# Substitutions in a nanobody against a phage tail assembly chaperone

The target was a phage tail assembly chaperone from Pseudomonas.

Target sequence: MSAVQLFYCLPSGQFYGSWLGDPEEDHNELSERGYIEVPSAPESTKYYWDAELQAFYLPPSAEDERKWRDELLPVYGALRDRHRDEIELGRGTTLTSAQYAELLALLQALRDWPQSELFPATEHRPVAPDWLAELTH

Starting nanobody, numbered sequentially along the chain: ELQLVESGGGLVQAGGSLTVSCAASGFTFSDNPMGWSRQAPGKERELVAAISFDGITNYADTVKGRFTISRDNAKNTLYLQMNSLKPEDTAMYYCAKPSFIGPKRILYWGQGTQVTVSG

Backbone model:
């Protein structure tokens, strides 16, 4: 029987699931546990219901932010290693001294990201300078 | 840097229409729900309308059938079309989104745009 599609979130706001069922029986049990009926299902159980906006949102994930940081360290680390080799060889360098200092600051900010008070808020990630983004394309 | 900039407010006669918009920058607009809230003088701020990341809308009872929220993900812009305006719709209108300070969720607001309905 495909009569009624029901959608609920956990009391925390996290999306719990959807099913076909008898609204009276299922609603009473879930309501007693503090579950929240919502009008639709989001893409996954990673989404949370925002009662103030009456909409789903995706909170930032510490695991995903660490993964993002871990993927960038070797990319920028290779540029640091190249600069060090160029200095040791006594040759002209690809980066200026100012650019190299900015690169080192970015690498340190990336290493420290998980300890930041702003972690894991994606909007506050360490930001690469424009010249670096262009160079790594 | 995160910015929400509302515009399009003004003076309108009762029964009239007005569209306000919100230009967003500094975040991935298409991944976020967005909403409109309003605050009249001497009253608490109230949610007017919200739209999910995938376009599902919700409205306060006081505006259902009169107001339409929409989004243009290509332009990073949120809209509120207001029809059949009443004097009680007079308020400062704010665009809002969930934001975070560390793991703590907060609502981030723009500066607002004034809508005044006369008559």

All structures and binding outcomes here were predicted by a model, and none was measured experimentally.

1. The first round put methionine in place of Phe53 in the binder's CDR2 loop and glutamate in place of Ile101 in CDR3. Predicted binding was stronger, and the pair became the baseline. Phe53 had rested against target Glu43 and Tyr47, whereas methionine kept only Tyr47. Ile101 had grazed target Leu118, and glutamate found no steady partner. Elsewhere, binder Pro33 met target Ala55, and the binder's Phe100 backbone gained a hydrogen bond to target His124. The benefit may have been indirect, and neither substitution could be credited alone.

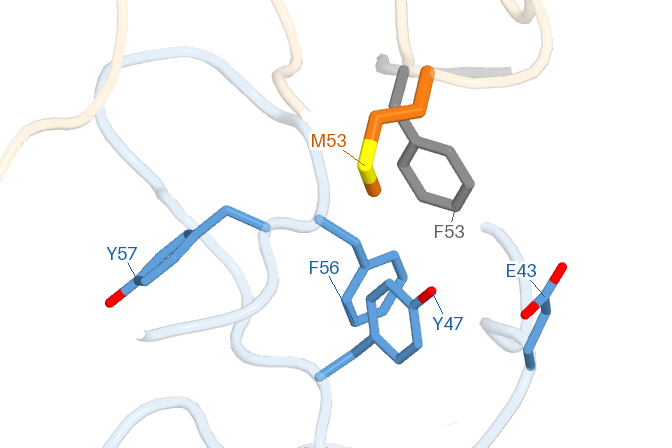
Methionine (new, orange) in place of binder Phe53 (old, gray), with target Glu43, Tyr47, Phe56 and Tyr57 in blue. These views use one predicted model apiece and draw its polar contacts as dashes; a bond that most other predictions lack is treated as absent in the text.

2. Next came tryptophan in place of Pro98 and tyrosine in place of Leu107, both in CDR3. Predicted binding was far weaker, so the baseline stood. Pro98 had lain against target Leu53 and Tyr57, and Leu107 against target Glu52 and Leu53. The model could not place the variant reliably. One or both large rings may have crowded the patch around target Leu53.

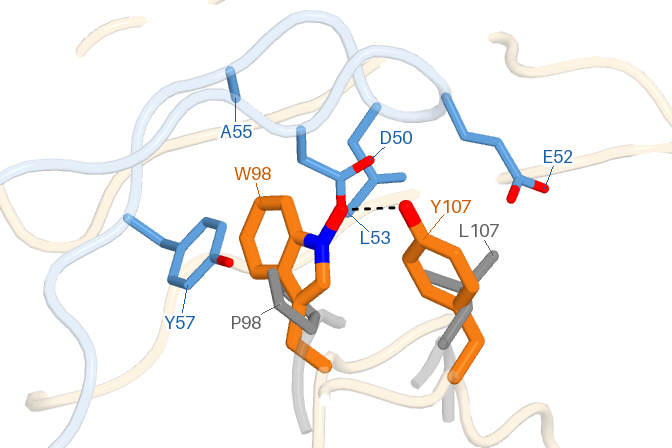
Tryptophan in place of binder Pro98 and tyrosine in place of Leu107, with target Glu52, Leu53 and Tyr57.

3. With aspartate in place of Met53 in CDR2 and arginine in place of Phe100 in CDR3, the design was much less likely to bind, by the model, and was dropped. Met53 had contacted target Tyr47, while Phe100 had nestled against target Tyr57, Pro59 and Pro60. No dependable complex emerged. Those target rings plausibly preferred nonpolar neighbours to charges, though either substitution could have been responsible.

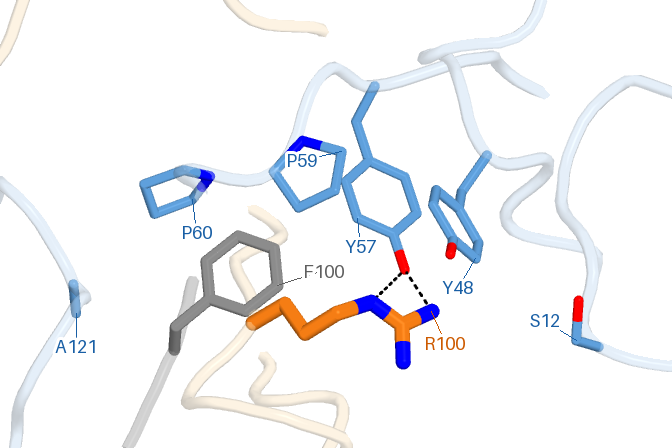
Arginine in place of binder Phe100, with target Tyr57, Pro59 and Pro60.

4. Leucine in place of Pro98 was tried alone. Predicted binding was sharply reduced, and proline stayed. Its contacts with target Leu53 and Tyr57 gave way to an uncertain placement of the whole binder. Hydrophobicity was evidently not enough: leucine's branched shape may have fitted poorly, or this version of CDR3 may have relied on proline's stiffness.

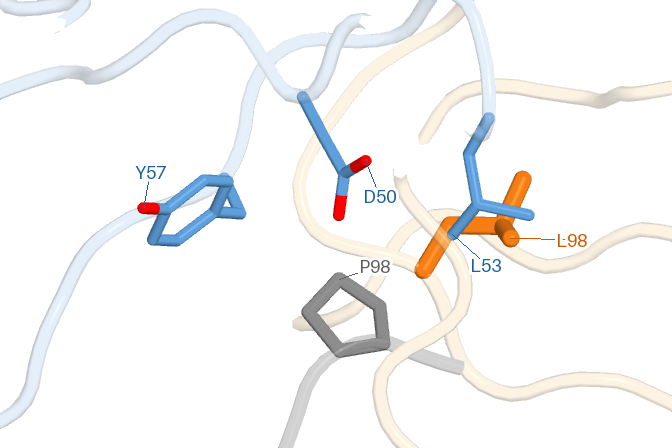
Leucine in place of binder Pro98, overlaid on the earlier pose, with target Asp50, Leu53 and Tyr57.

5. Lysine in place of Gly102, in CDR3, made predicted binding far weaker and was not kept. Glycine had skimmed the target loop from Glu117 to Ala121, and with lysine the model found no convincing arrangement. There may have been no room for a side chain, even one that could in principle pair with target Glu117.

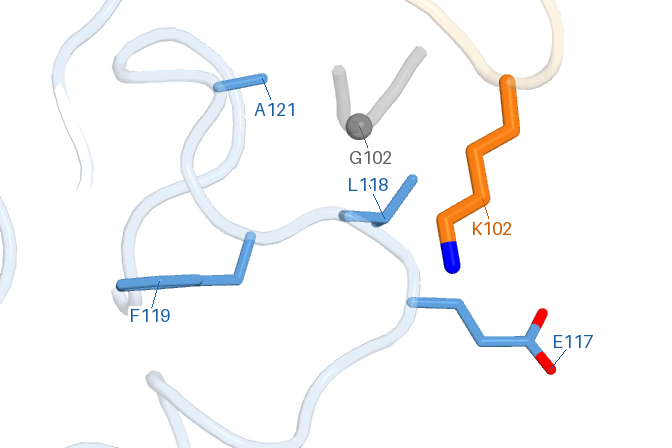
Lysine in place of binder Gly102, overlaid on the earlier pose, with target Glu117, Leu118, Phe119 and Ala121.

6. This round put tyrosine in place of Pro103, also in CDR3. Predicted binding improved, and tyrosine joined the baseline. Proline had only brushed target Glu117, Phe119 and Pro120, but tyrosine settled against Pro120, as aromatic rings often do with proline. Binder Gly102 also gained a hydrogen bond with target Leu118, backbone to backbone. These gains apparently outweighed the lost packing between binder Arg105 and target Tyr57.

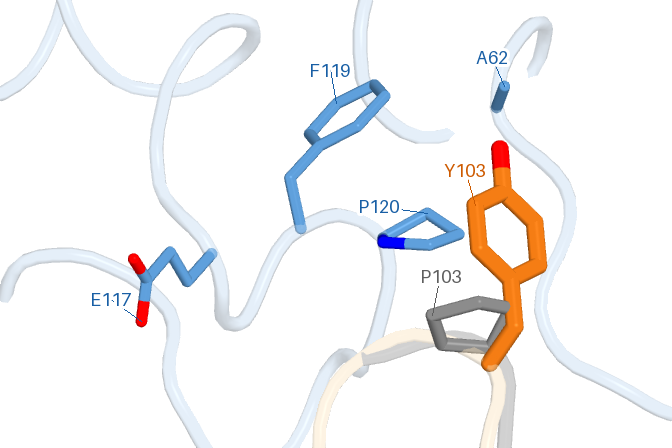
Tyrosine in place of binder Pro103, with target Ala62, Glu117, Phe119 and Pro120.

7. Glycine in place of Ala50 in CDR2 was paired with isoleucine in place of Leu107 in CDR3. Predicted binding was essentially unchanged, and neither was adopted. Alanine had lightly touched target Leu53, Gln54 and Ala55, while glycine grazed only Leu53. Isoleucine preserved leucine's contacts with target Glu52 and Leu53, suggesting that a similarly sized aliphatic group could do the same job.

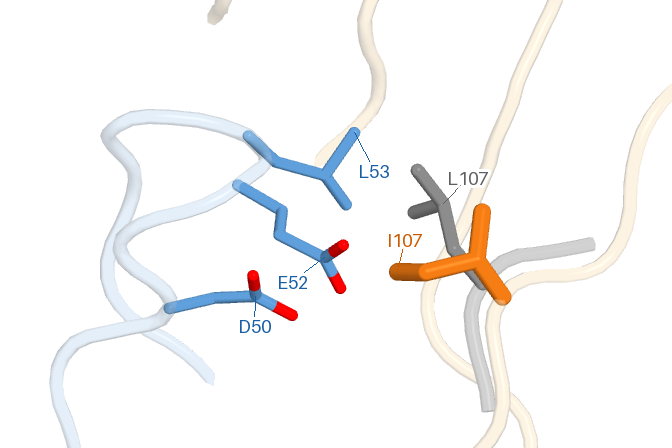
Isoleucine in place of binder Leu107, with target Asp50, Glu52 and Leu53.

8. CDR3 then received leucine in place of Phe100 and phenylalanine in place of Tyr103. The model rated this design much less likely to bind, and the baseline held. Phe100 had covered target Tyr57, Pro59 and Pro60, and Tyr103 had leaned on target Pro120. The variant had no trustworthy pose. As in round 3, losing the Phe100 ring was a plausible cause, but the missing tyrosine hydroxyl could also have mattered.

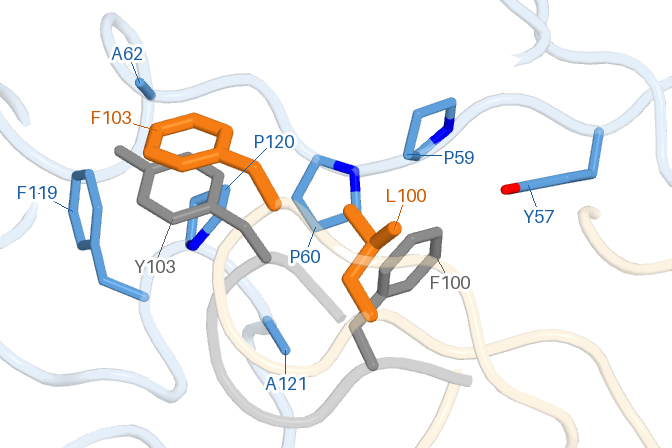
Leucine in place of binder Phe100 and phenylalanine in place of Tyr103, with target Tyr57, Pro59, Pro60 and Pro120.

9. Serine in place of Ile106, in CDR3, strengthened predicted binding and was carried forward. Neither residue touched the target steadily, so direct contacts did not explain the result. The loop may have settled differently: the binder's Phe100 backbone gained a hydrogen bond to target Glu123, its Glu101 met target Leu118, and its Arg105 hydrogen-bonded to target Tyr57. In exchange, binder Pro98 lost target Tyr57, binder Leu107 lost target Leu53, and Arg105 gave up its salt bridge with target Glu52.

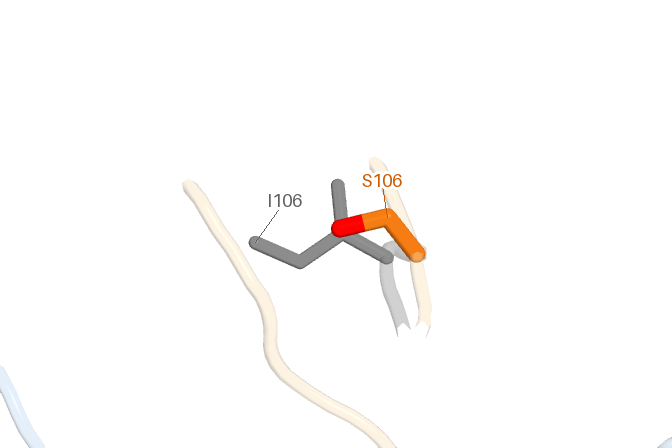
Serine in place of binder Ile106, with no target residue near enough to draw.

10. Alanine went in place of Gly102 in CDR3. Predicted binding was greatly reduced, so glycine remained. Its backbone had been hydrogen-bonded to that of target Leu118, whereas the alanine variant could not be positioned with confidence. Since only a methyl group was added, the site probably required either a very close approach or a backbone conformation that only glycine adopts easily.

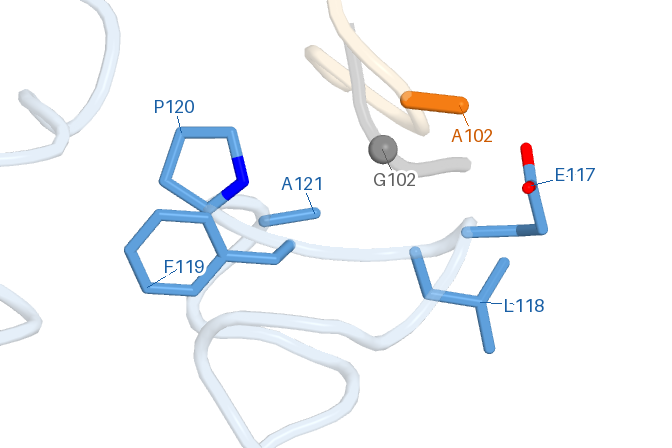
Alanine in place of binder Gly102, with target Glu117 through Ala121.

11. Tyrosine in place of Arg105 came with asparagine in place of Leu107, both in CDR3. Predicted binding was much weaker, and both were discarded. Arg105 had formed a salt bridge with target Asp50 while lying against and hydrogen-bonding to target Tyr57, and Leu107 had touched target Glu52. The new complex was too uncertain to interpret. Losing the charge pair, making position 107 polar, or both could have explained the drop.

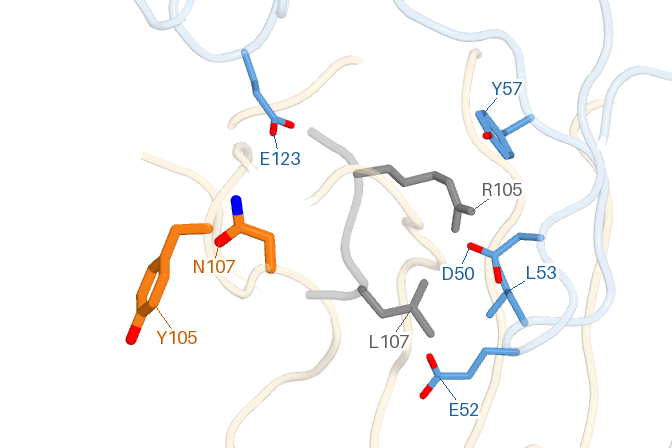
Tyrosine in place of binder Arg105 and asparagine in place of Leu107, overlaid on the earlier pose, with target Asp50, Glu52, Leu53 and Tyr57.

12. Threonine in place of Asn58 in CDR2, with tyrosine in place of Gly102 in CDR3, left the design far less likely to bind, by the model. The baseline was retained. Asn58 and Gly102 had hydrogen-bonded to the backbones of target Gln54 and Leu118, respectively, and no reliable pose remained. Rounds 5 and 10 pointed to the loss of glycine as the likely cause, leaving threonine's effect unknown.

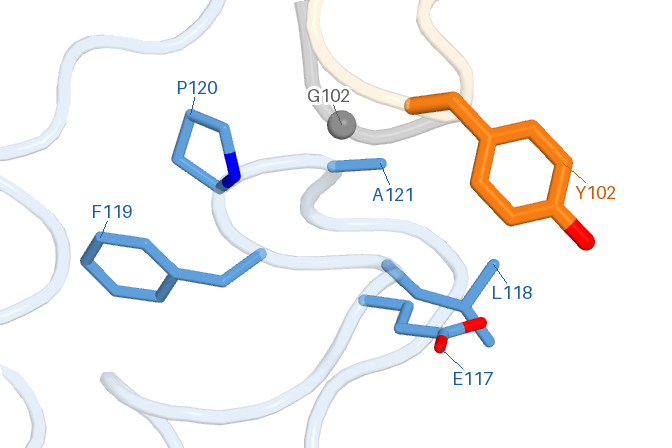
Tyrosine in place of binder Gly102, with target Glu117 through Ala121.

13. This round combined tyrosine in place of Gly26 in CDR1 with methionine in place of Pro98 in CDR3. Predicted binding was stronger, and both entered the baseline. Tyrosine pressed against target Glu123, which glycine had hardly reached. Where proline had contacted only target Leu53, methionine spanned Asp50, Leu53 and Tyr57. Binder Asn32 gained a hydrogen bond to target Glu123, and binder Ser52 met target Phe56 and hydrogen-bonded to its backbone. Binder Pro33 lost target Leu53, and binder Lys97 lost its salt bridge with target Glu123. Flexible, unbranched methionine may have fitted where leucine had not, but the baseline had changed since round 4, and neither substitution was tested alone.

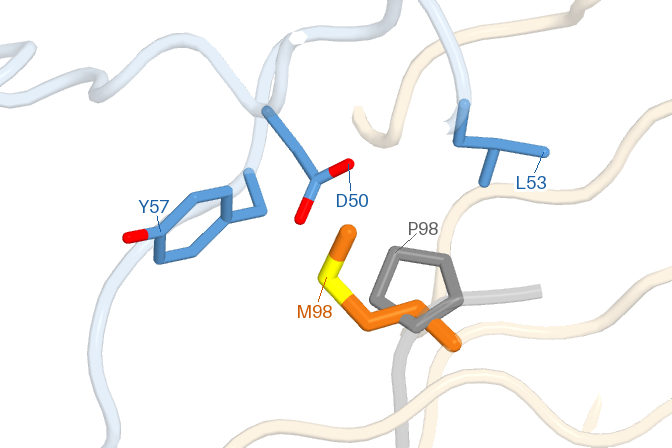
Methionine in place of binder Pro98, with target Asp50, Leu53 and Tyr57.

14. With aspartate in place of Leu107 in CDR3, predicted binding fell steeply, and leucine was kept. It had sat against target Glu52 and Leu53, while the variant lacked a credible placement. Aspartate probably sacrificed nonpolar packing and brought a repelling negative charge beside target Glu52, a reading consistent with the tolerance of isoleucine in round 7.

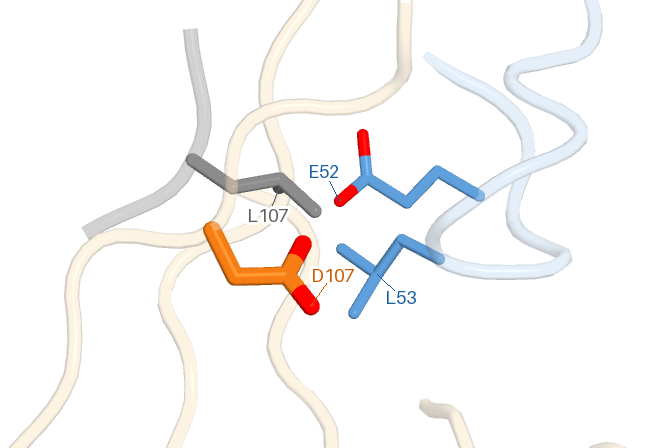
Aspartate in place of binder Leu107, overlaid on the earlier pose, with target Glu52 and Leu53.

15. Tyrosine in place of Thr28, in CDR1, left predicted binding about the same and was not adopted. The ring turned a glancing contact with target Glu123 into fuller packing, but binder Met98 lost touch with target Leu53. The gain and loss may have cancelled.

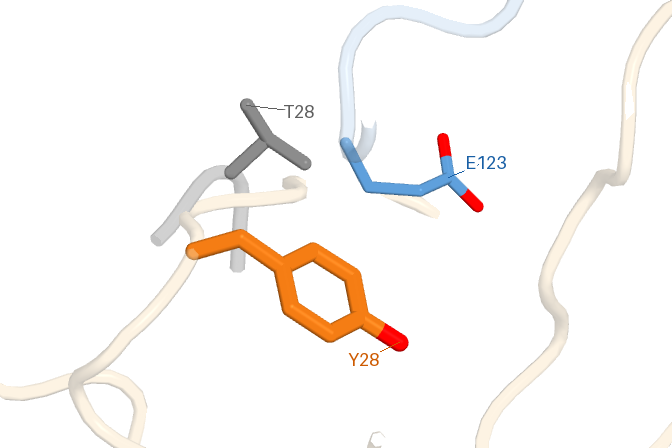
Tyrosine in place of binder Thr28, with the old binder overlaid on the new pose and target Glu123 shown.

The best design was the baseline from round 13, with a confidently modelled interface and far stronger predicted binding than the starting nanobody. It carried Tyr26, Met53, Met98, Glu101, Tyr103 and Ser106.

Final sequence: ELQLVESGGGLVQAGGSLTVSCAASYFTFSDNPMGWSRQAPGKERELVAAISMDGITNYADTVKGRFTISRDNAKNTLYLQMNSLKPEDTAMYYCAKMSFEGYKRSLYWGQGTQVTVSG

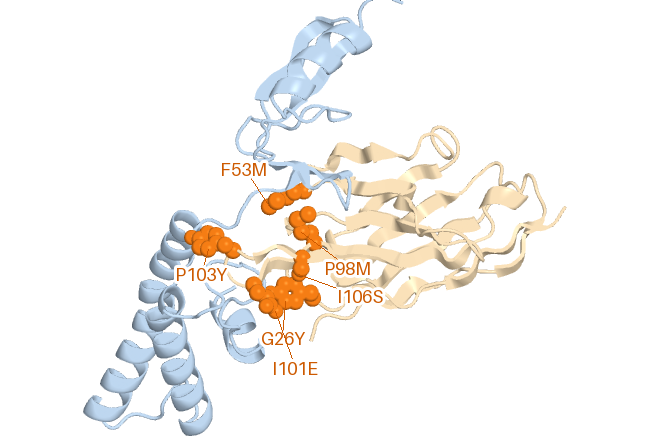
The final complex, with the target pale blue, the binder pale orange and side chains that differ from the start as orange spheres.

The predictions favored a binder whose CDR3 bridged two target patches. Along the first, from Asp50 to Pro60, they favored methionine or proline at binder position 98 and leucine or isoleucine at 107. An aromatic ring at 100 and arginine at 105 also appeared important, although neither was replaced alone. Along the second, from target Glu117 to His124, they favored glycine at binder position 102 for a backbone hydrogen bond and tyrosine at 103 against target Pro120.

Binder Tyr26, Asn32 and Ser99 gathered around target Glu123, the latter two supplying hydrogen bonds. In CDR2, Ser52 and Met53 hydrogen-bonded to the backbone of target Phe56, with the methionine side chain ending up against target Tyr57 and Leu58. Away from direct contact, serine was preferred to isoleucine at binder position 106.

The predictions argued against any side chain at 102, leucine at 98 and negative charge at 107. With less certainty, because the substitutions came in pairs, they also disfavored bulky rings at 98 or 107 and the removal of binder Phe100 or Arg105.